# Mutating a minibinder against an LPS-assembly lipoprotein

The target is an LPS-assembly lipoprotein from Alphaproteobacteria.

Target sequence: MDRRTLIAATLSGCALILSGCGFQPLYGGGPSGVRLDGISLEQLGDERIDYLLRDELRDSFSRSGGRYRLVLEPAEVRRTGSGIGADGIATRYDLLLTVSFRIFETGNPDPVFDGSASGAGTYNIPLQPYAAITSQREGEELAARSAANRITLQVARFLRTAEGR

Starting binder: MSEEEVERIAEMVRERSKEEGDPSLESDNLTIFLLRLDGYLYVLYVIEMSDGSTNYILAITDLKTGEKRVYPFTKPKPQ

A model of the two together, with the target as the first chain:
């Protein structure tokens, strides 16, 4: 009687597989997963930490043009040593990344928004040379990602308010 | 081992590693020097801090026994 109804239900079940493929590449964005149209990124700093920050922001902003331009000042980094690590050696370190930024509107020489953001990382230096370099780099990347997330959210709020979004 | 002896060994490791070329590993504020001498492996971690002070970790491995000793110390900002 209803074998064709069962076949149609079976075909509908196969559509669920396709929904899983769109999670990552099609929704690419910065650290918050947000893509911000109409605003480009310009970074004034040229140190390694500045490039790490740009890498964390890259997918959230356009390469050129648009109504707005986000300008990042050179990032400031504070590195402090702290307590004894898990192995009983004073090898734990804190990193605080702080960056000031401004938003300019095309045709307006004055900034329309001023902000700042901070990101923190903690890392240790294990007694293996390659692991020590990797641990430090991971801490720096975490701080940059944290700062980038906060920048993206502040800019998103600005754009929503300014554009009625 | 006394703190003065540790510091002398650390300076020797740094100087001998320089004479033989570039440090083995470098990052922004972390430099690692290696020196193999007289049956020992010396590894010196040099970590520069934002206040201008420097943290040092000297690791010495006896290559005959595998025994490892670790000596952390800190120096204030140089003049």
């Amino acid at each position: 009687m209803d074998r064709r109804t069962l076949i149609a239900a079976t075909l509908s079940g196969c559509a669920l597989i396709l929904s899983g493929c769109g999670f990552q590449p099609l929704y690419g964005g910065g650290p918050s997963g947000v893509r911000l149209d109409g605003i480009s990124l310009e970074q004034l700093g040229d140190e390694r930490i500045d490039y790490l920050l740009r890498d964390e922001l890259r997918d959230s902003f356009s390469r050129s043009g648009g109504r707005y331009r986000l300008v990042l000042e050179p990032a400031e980094v504070r590195r402090t040593g702290s307590g004894i690590g898990a192995d009983g050696i004073a090898t734990r370190y804190d990193l605080l990344l702080t960056v000031s930024f401004r938003i300019f509107e095309t045709g307006n020489p004055d900034p329309v928004f001023d902000g700042s953001a901070s990101g923190a990382g903690t890392y240790n230096i294990p007694l293996q040379p390659y692991a020590a370099i990797t641990s430090q780099r991971e801490g720096e990347e975490l701080a940059a990602r944290s700062a980038a997330n906060r920048i993206t959210l502040q800019v998103a709020r600005f754009l929503r308010t300014a554009e009625g979004r | 081992m006394s703190e003065e002896e540790v510091e002398r060994i650390a300076e020797m490791v740094r100087e001998r590693s320089k004479e033989e070329g570039d440090p083995s590993l470098e990052s922004d504020n972390l430099t690692i020097f290696l020196l193999r001498l007289d049956g020992y492996l010396y590894v010196l971690y040099v970590i520069e801090m934002s206040d201008g002070s420097t943290n040092y970790i000297l690791a010495i491995t006896d290559l005959k026994t595998g025994e490892k000793r670790v000596y952390p110390f800190t120096k204030p900002k140089p003049q």

All structures and outcomes here come from computed models of the binding interface, not from measurements.

## 1. L25->R

Q: The starting binder is the first template, the design to beat. Its L25 rests against target P129, Y130 and I133. What does L25->R do?

A: It is predicted to weaken binding greatly, and the mutant has no reliable bound position. A charged side chain probably suits this largely nonpolar patch poorly. The template stays.

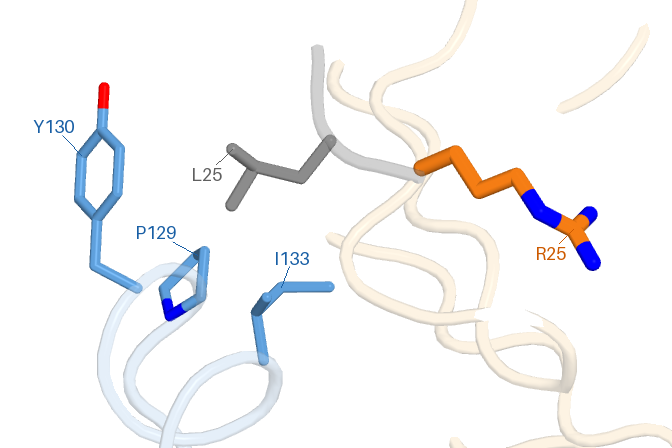
L25->R near target P129, Y130 and I133, with the old side chain gray, the new one orange and target residues blue. Dashes in these pictures mark polar contacts in a single prediction; the text counts only contacts that most of the models share.

## 2. N29->D/Y45->R

Q: Binder N29 touches target R79 and hydrogen-bonds to Q136, while binder Y45 lies against target L127 and bonds to the Q128 backbone. What follows from N29->D/Y45->R?

A: Computed binding drops sharply, and the pair is discarded. The model cannot place the mutant with confidence. Losing the amide's hydrogen-bond donor or the ring's packing could each be responsible.

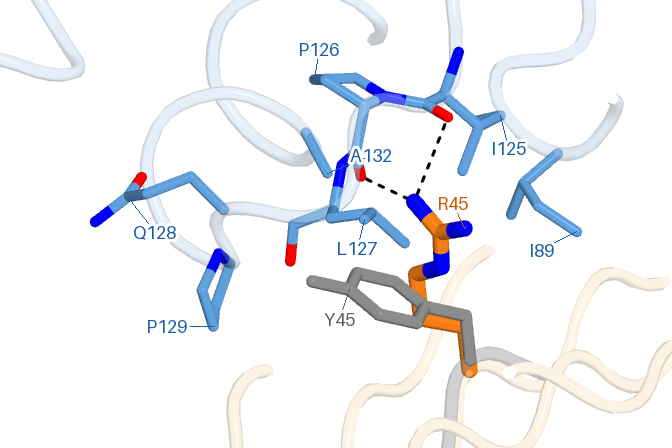
Y45->R beside target L127, Q128 and P129.

## 3. L25->K/L30->R

Q: Binder L25 and L30 both meet target I133, and L30 also touches A132. How does L25->K/L30->R fare?

A: Predicted binding is far weaker, with no dependable docking, so the template stands. Covering this nonpolar face of the target's helix with charged groups likely costs too much lost hydration.

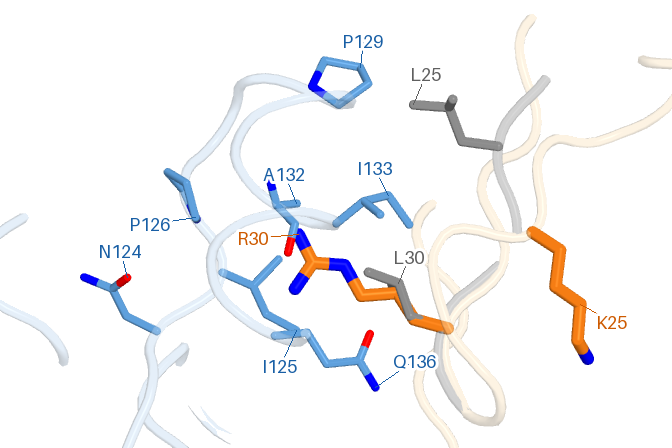
L25->K/L30->R near target P129, A132 and I133.

## 4. R69->K

Q: Binder R69 has no consistent contact with the target. Does R69->K matter?

A: Computed binding hardly moves, and the template keeps arginine. Lysine makes no lasting contact either, so little change is expected from a swap that preserves the charge.

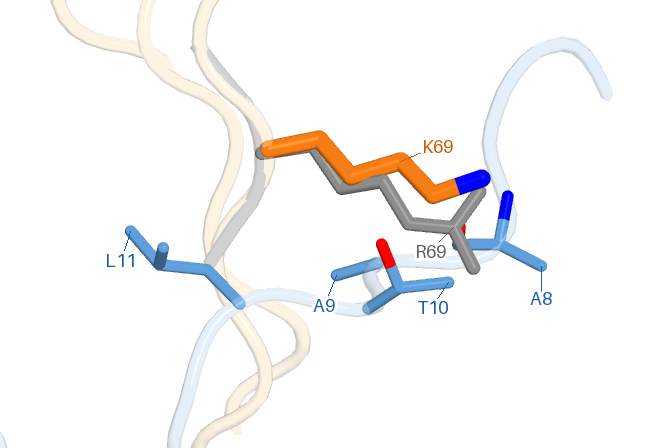
R69->K, with target A8, A9, T10 and L11 drawn.

## 5. S24->P/S27->F

Q: Binder S24 makes no regular target contact, while S27 touches target I133 and hydrogen-bonds to Q136. What comes of S24->P/S27->F?

A: The pair is predicted to strengthen binding greatly, and this mutant becomes the template. F27 spreads across target R48, I133, Q136 and R137, and binder D28 gains a salt bridge to R48. Binder L25 slips off target P129, and binder V70 off I89.

Wider coverage of the target's helices plausibly helps. P24 makes no steady contact but may stiffen its loop, so neither mutation can take sole credit.

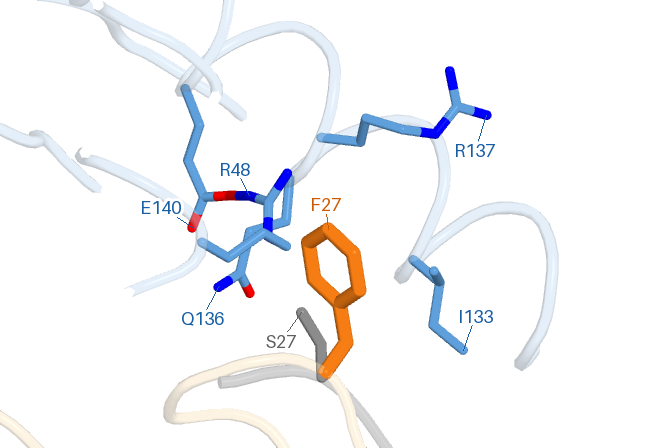
S27->F among target R48, I133, Q136 and R137.

## 6. S50->D/P72->K

Q: Binder S50 lies against target R78 and R79, hydrogen-bonding to the R79 backbone, and binder P72 touches target I89. What happens with S50->D/P72->K?

A: Computed binding goes down steeply, and the template is unchanged. D50 touches only R78 and loses the bonds to R79, while K72 finds no stable partner. Binder I57 and K68 also let go of target L127. Although aspartate might seem to suit neighboring arginines, it may disrupt pairing with the target's strand.

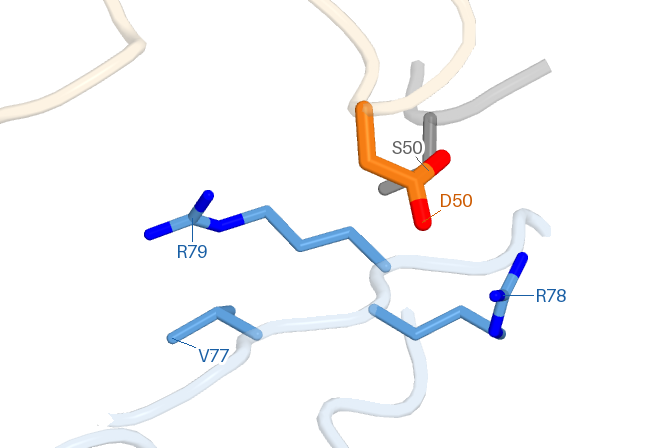
S50->D beside target V77, R78 and R79.

## 7. Y45->F

Q: In the template, Y45 packs against target I125 and L127 and hydrogen-bonds to the backbone of L127 and Q128. What is the effect of Y45->F?

A: Predicted binding stays about level, and tyrosine is retained. F45 preserves the packing without the hydrogen bonds, and binder K68 loses its bond to target L127 too. The ring seems to matter more than its hydroxyl.

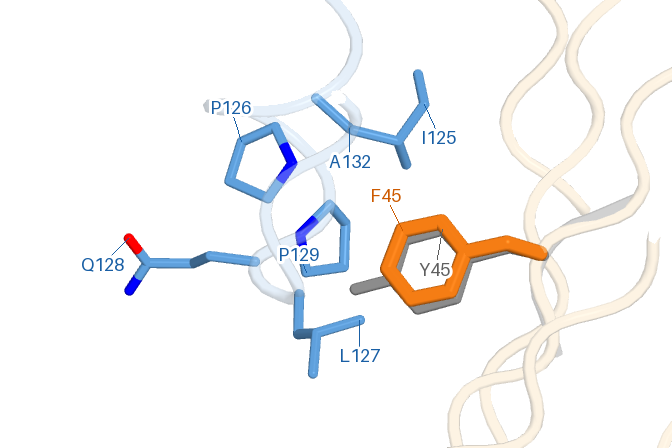
Y45->F near target I125, L127 and Q128.

## 8. M49->E/I57->V

Q: Binder M49 sits against target T80 and Y93, and binder I57 against target L127. Where does M49->E/I57->V lead?

A: Computed binding falls a long way, leaving no trustworthy complex, and the mutant is dropped. Glutamate may be poorly hydrated against Y93, and valine shortens a nonpolar contact. Their effects cannot be separated.

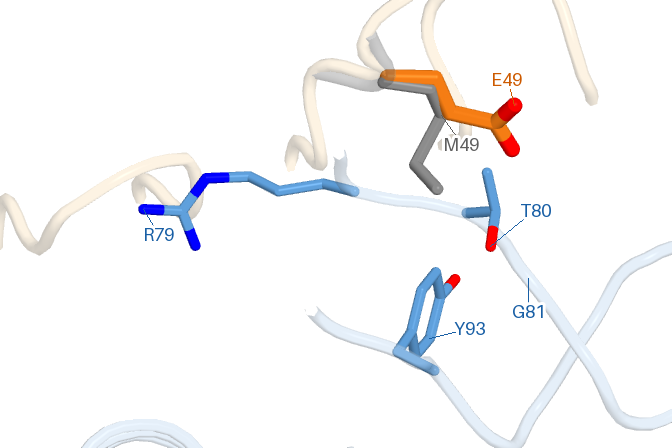
M49->E near target T80 and Y93.

## 9. K68->R

Q: Binder K68 hydrogen-bonds to the backbone of target L127. How does K68->R compare?

A: The two are predicted to bind about equally, so lysine stays. R68 keeps the bond and adds packing against L127. Either long, basic side chain appears to serve.

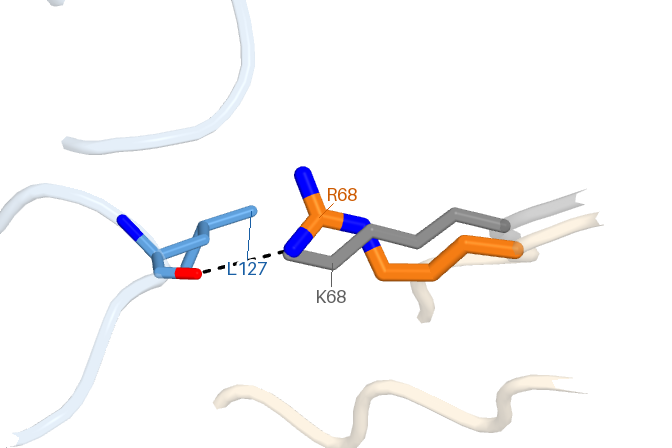
K68->R beside target L127.

## 10. D28->E/L30->K

Q: Binder D28 forms salt bridges with target R48 and R79, close to the like-charged E140. Binder L30 touches target A132 and I133. What does D28->E/L30->K bring?

A: It is predicted to weaken binding severely and is set aside. No convincing bound arrangement emerges. Glutamate preserves the charge, which makes lysine on the nonpolar patch the likelier cause, though the longer acid could also fit badly.

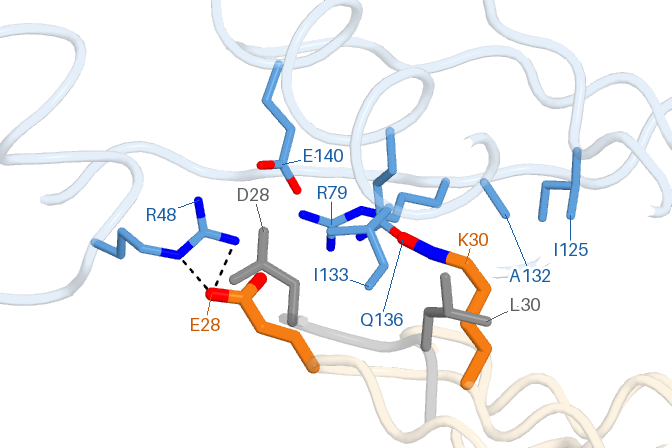
D28->E/L30->K near target R48, R79, A132 and I133.

## 11. D28->R/L30->F

Q: With binder D28 still between the target's arginines and L30 on its helix, what about D28->R/L30->F?

A: Computed binding is much lower, the docking is uncertain, and the template holds. R28 would be expected to repel target R48 and R79, while phenylalanine may be too bulky for leucine's place.

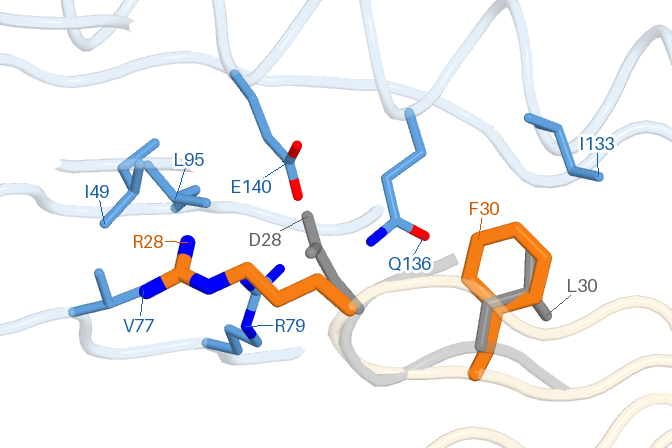
D28->R/L30->F near target R79, I133, Q136 and E140.

## 12. F27->Q

Q: Binder F27 covers target R48, I133, Q136 and R137. What changes with F27->Q?

A: Predicted binding is essentially unchanged, and the template keeps F27. Q27 still packs against R48 and I133, and makes hydrogen bonds involving backbone atoms with I133 and Q136. Binder L25 regains target P129, and binder L30 reaches Q136. An aromatic ring is apparently optional when another sizable side chain fills the space.

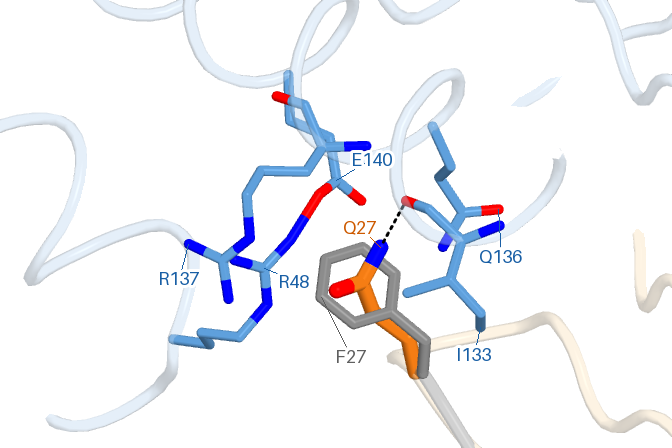
F27->Q among target R48, I133, Q136 and R137.

## 13. V43->K/Y45->R

Q: Binder V43 only grazes target P129, while Y45 lies on target I125 and L127. What results from V43->K/Y45->R?

A: Computed binding plunges, with no credible placement on the target, and neither mutation is kept. Both mutants containing R45 behave this way, suggesting that this largely nonpolar loop disfavors charge in place of the ring. Each carries a second mutation, however.

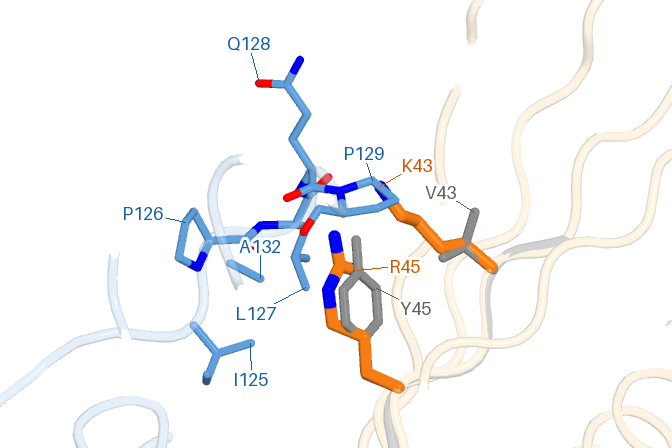
V43->K/Y45->R near target I125, L127 and P129.

## 14. L25->I/I47->V

Q: Binder L25 touches target I133, and binder I47 touches target Y93 and I125. How does L25->I/I47->V turn out?

A: It is predicted to weaken binding, so the template remains. I25 still meets I133, but V47 reaches only Y93. The shorter side chain may leave a gap by I125, although the altered branching at position 25 could contribute.

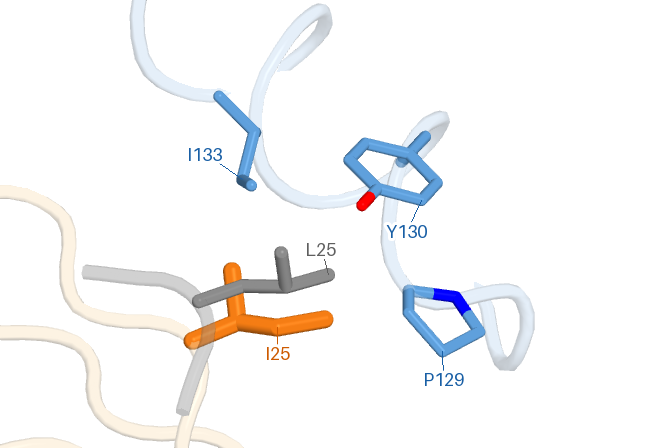
L25->I near target P129, Y130 and I133.

## 15. K68->G

Q: Binder K68 reaches the backbone of target L127. What does K68->G do?

A: Computed binding goes down, and lysine is kept. G68 has no persistent target contact. The lost hydrogen bond may not be the whole explanation, since Y45->F loses it with little effect. Glycine may also loosen the binder's strand.

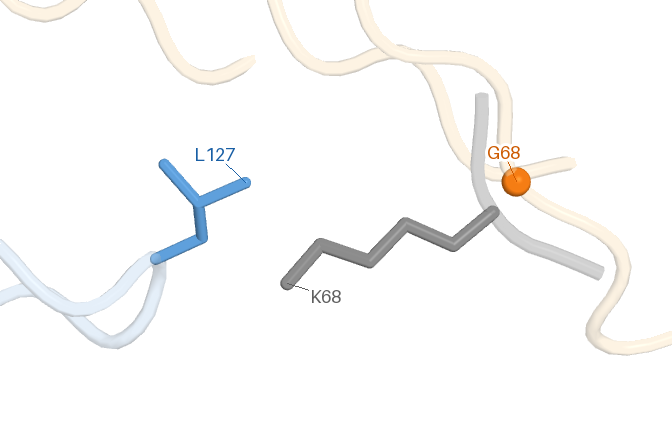
K68->G beside target L127.

## 16. P72->K

Q: Binder P72 rests on target I89. What does P72->K do on its own?

A: Computed binding goes up, making this the new template. K72 only brushes target I89 and T91, and binder I57 loses touch with target L127, so the contacts do not explain the gain. The result does point to S50->D as the damaging mutation in mutant 6.

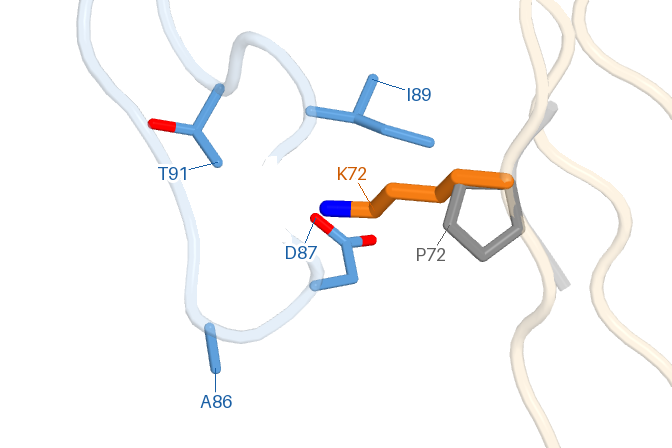
P72->K near target D87, I89 and T91.

## 17. M49->L/V70->P

Q: Binder M49 contacts target T80 and Y93, and binder V70 contacts target L127. What is the outcome of M49->L/V70->P?

A: The pair is predicted to strengthen binding, and both mutations enter the template. L49 holds the same partners, while P70 touches I89 as well as L127. The extra packing or the less flexible residues may help, but neither mutation is tested alone.

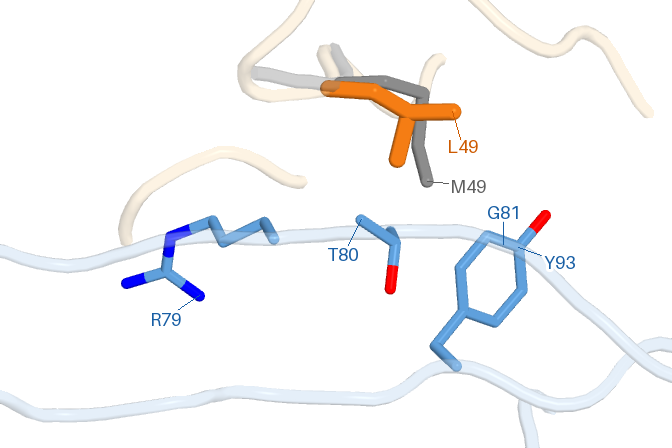
M49->L near target T80 and Y93.

## 18. N29->D/L34->V

Q: Binder N29 lies against target R79 and hydrogen-bonds to R79 and Q136. Binder L34 lightly touches target P129. What follows from N29->D/L34->V?

A: Predicted binding weakens substantially, and the template stays. D29 forms a salt bridge with R79 but loses the bond to Q136, although binder F27 gains a backbone bond there. V34 no longer reaches the target. Both mutants containing D29 fare badly, hinting that the neutral amide fits better, though V34 could also disturb the binder's own packing.

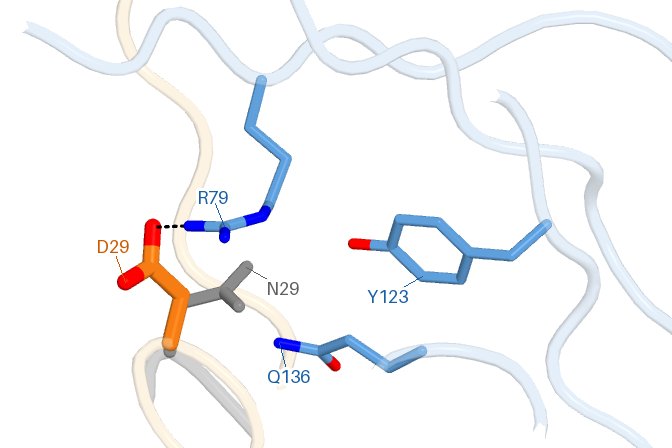
N29->D near target R79, Y123 and Q136.

## What this target wants from a binder

The best design is mutant 17, carrying S24->P/S27->F/M49->L/V70->P/P72->K. Its modelled interface is confident, and it is predicted to bind much more strongly than the starting binder.

Final binder: MSEEEVERIAEMVRERSKEEGDPPLEFDNLTIFLLRLDGYLYVLYVIELSDGSTNYILAITDLKTGEKRPYKFTKPKPQ

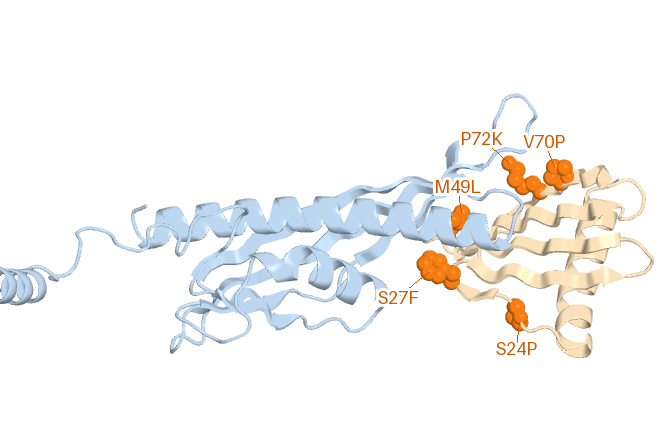
The whole final complex, with the target pale blue, the binder pale orange and side chains that differ from the start as orange spheres.

The predictions favor nonpolar cover for the target's P129, A132 and I133, supplied by binder L25, L30 and I32. Alongside, binder position 27 suits a sizable side chain reaching target R48 and I133, with phenylalanine and glutamine about equal when P24 is present.

Target Y93, I125, L127 and I89 offer further packing. Here the models favor an aromatic ring at binder position 45, isoleucine at 47, and leucine at 49 together with proline at 70. Position 68 accepts lysine or arginine, and lysine is preferred to proline at 72 for unclear reasons.

The favored polar contacts are specific. Binder D28 pairs with target R48 and R79, N29 bridges R79 and Q136, S50 bonds to the backbone of V77 and R79, and N55 bonds to Y93.

The predictions argue against charge at binder positions 25, 30, 45 and 49, arginine at 28, valine at 47 and glycine at 68, though much of that evidence comes from paired mutations. Mutants with aspartate at 29 or 50 also fare poorly, so a nearby target arginine is not reason enough to trade a fitted hydrogen bond for a negative charge.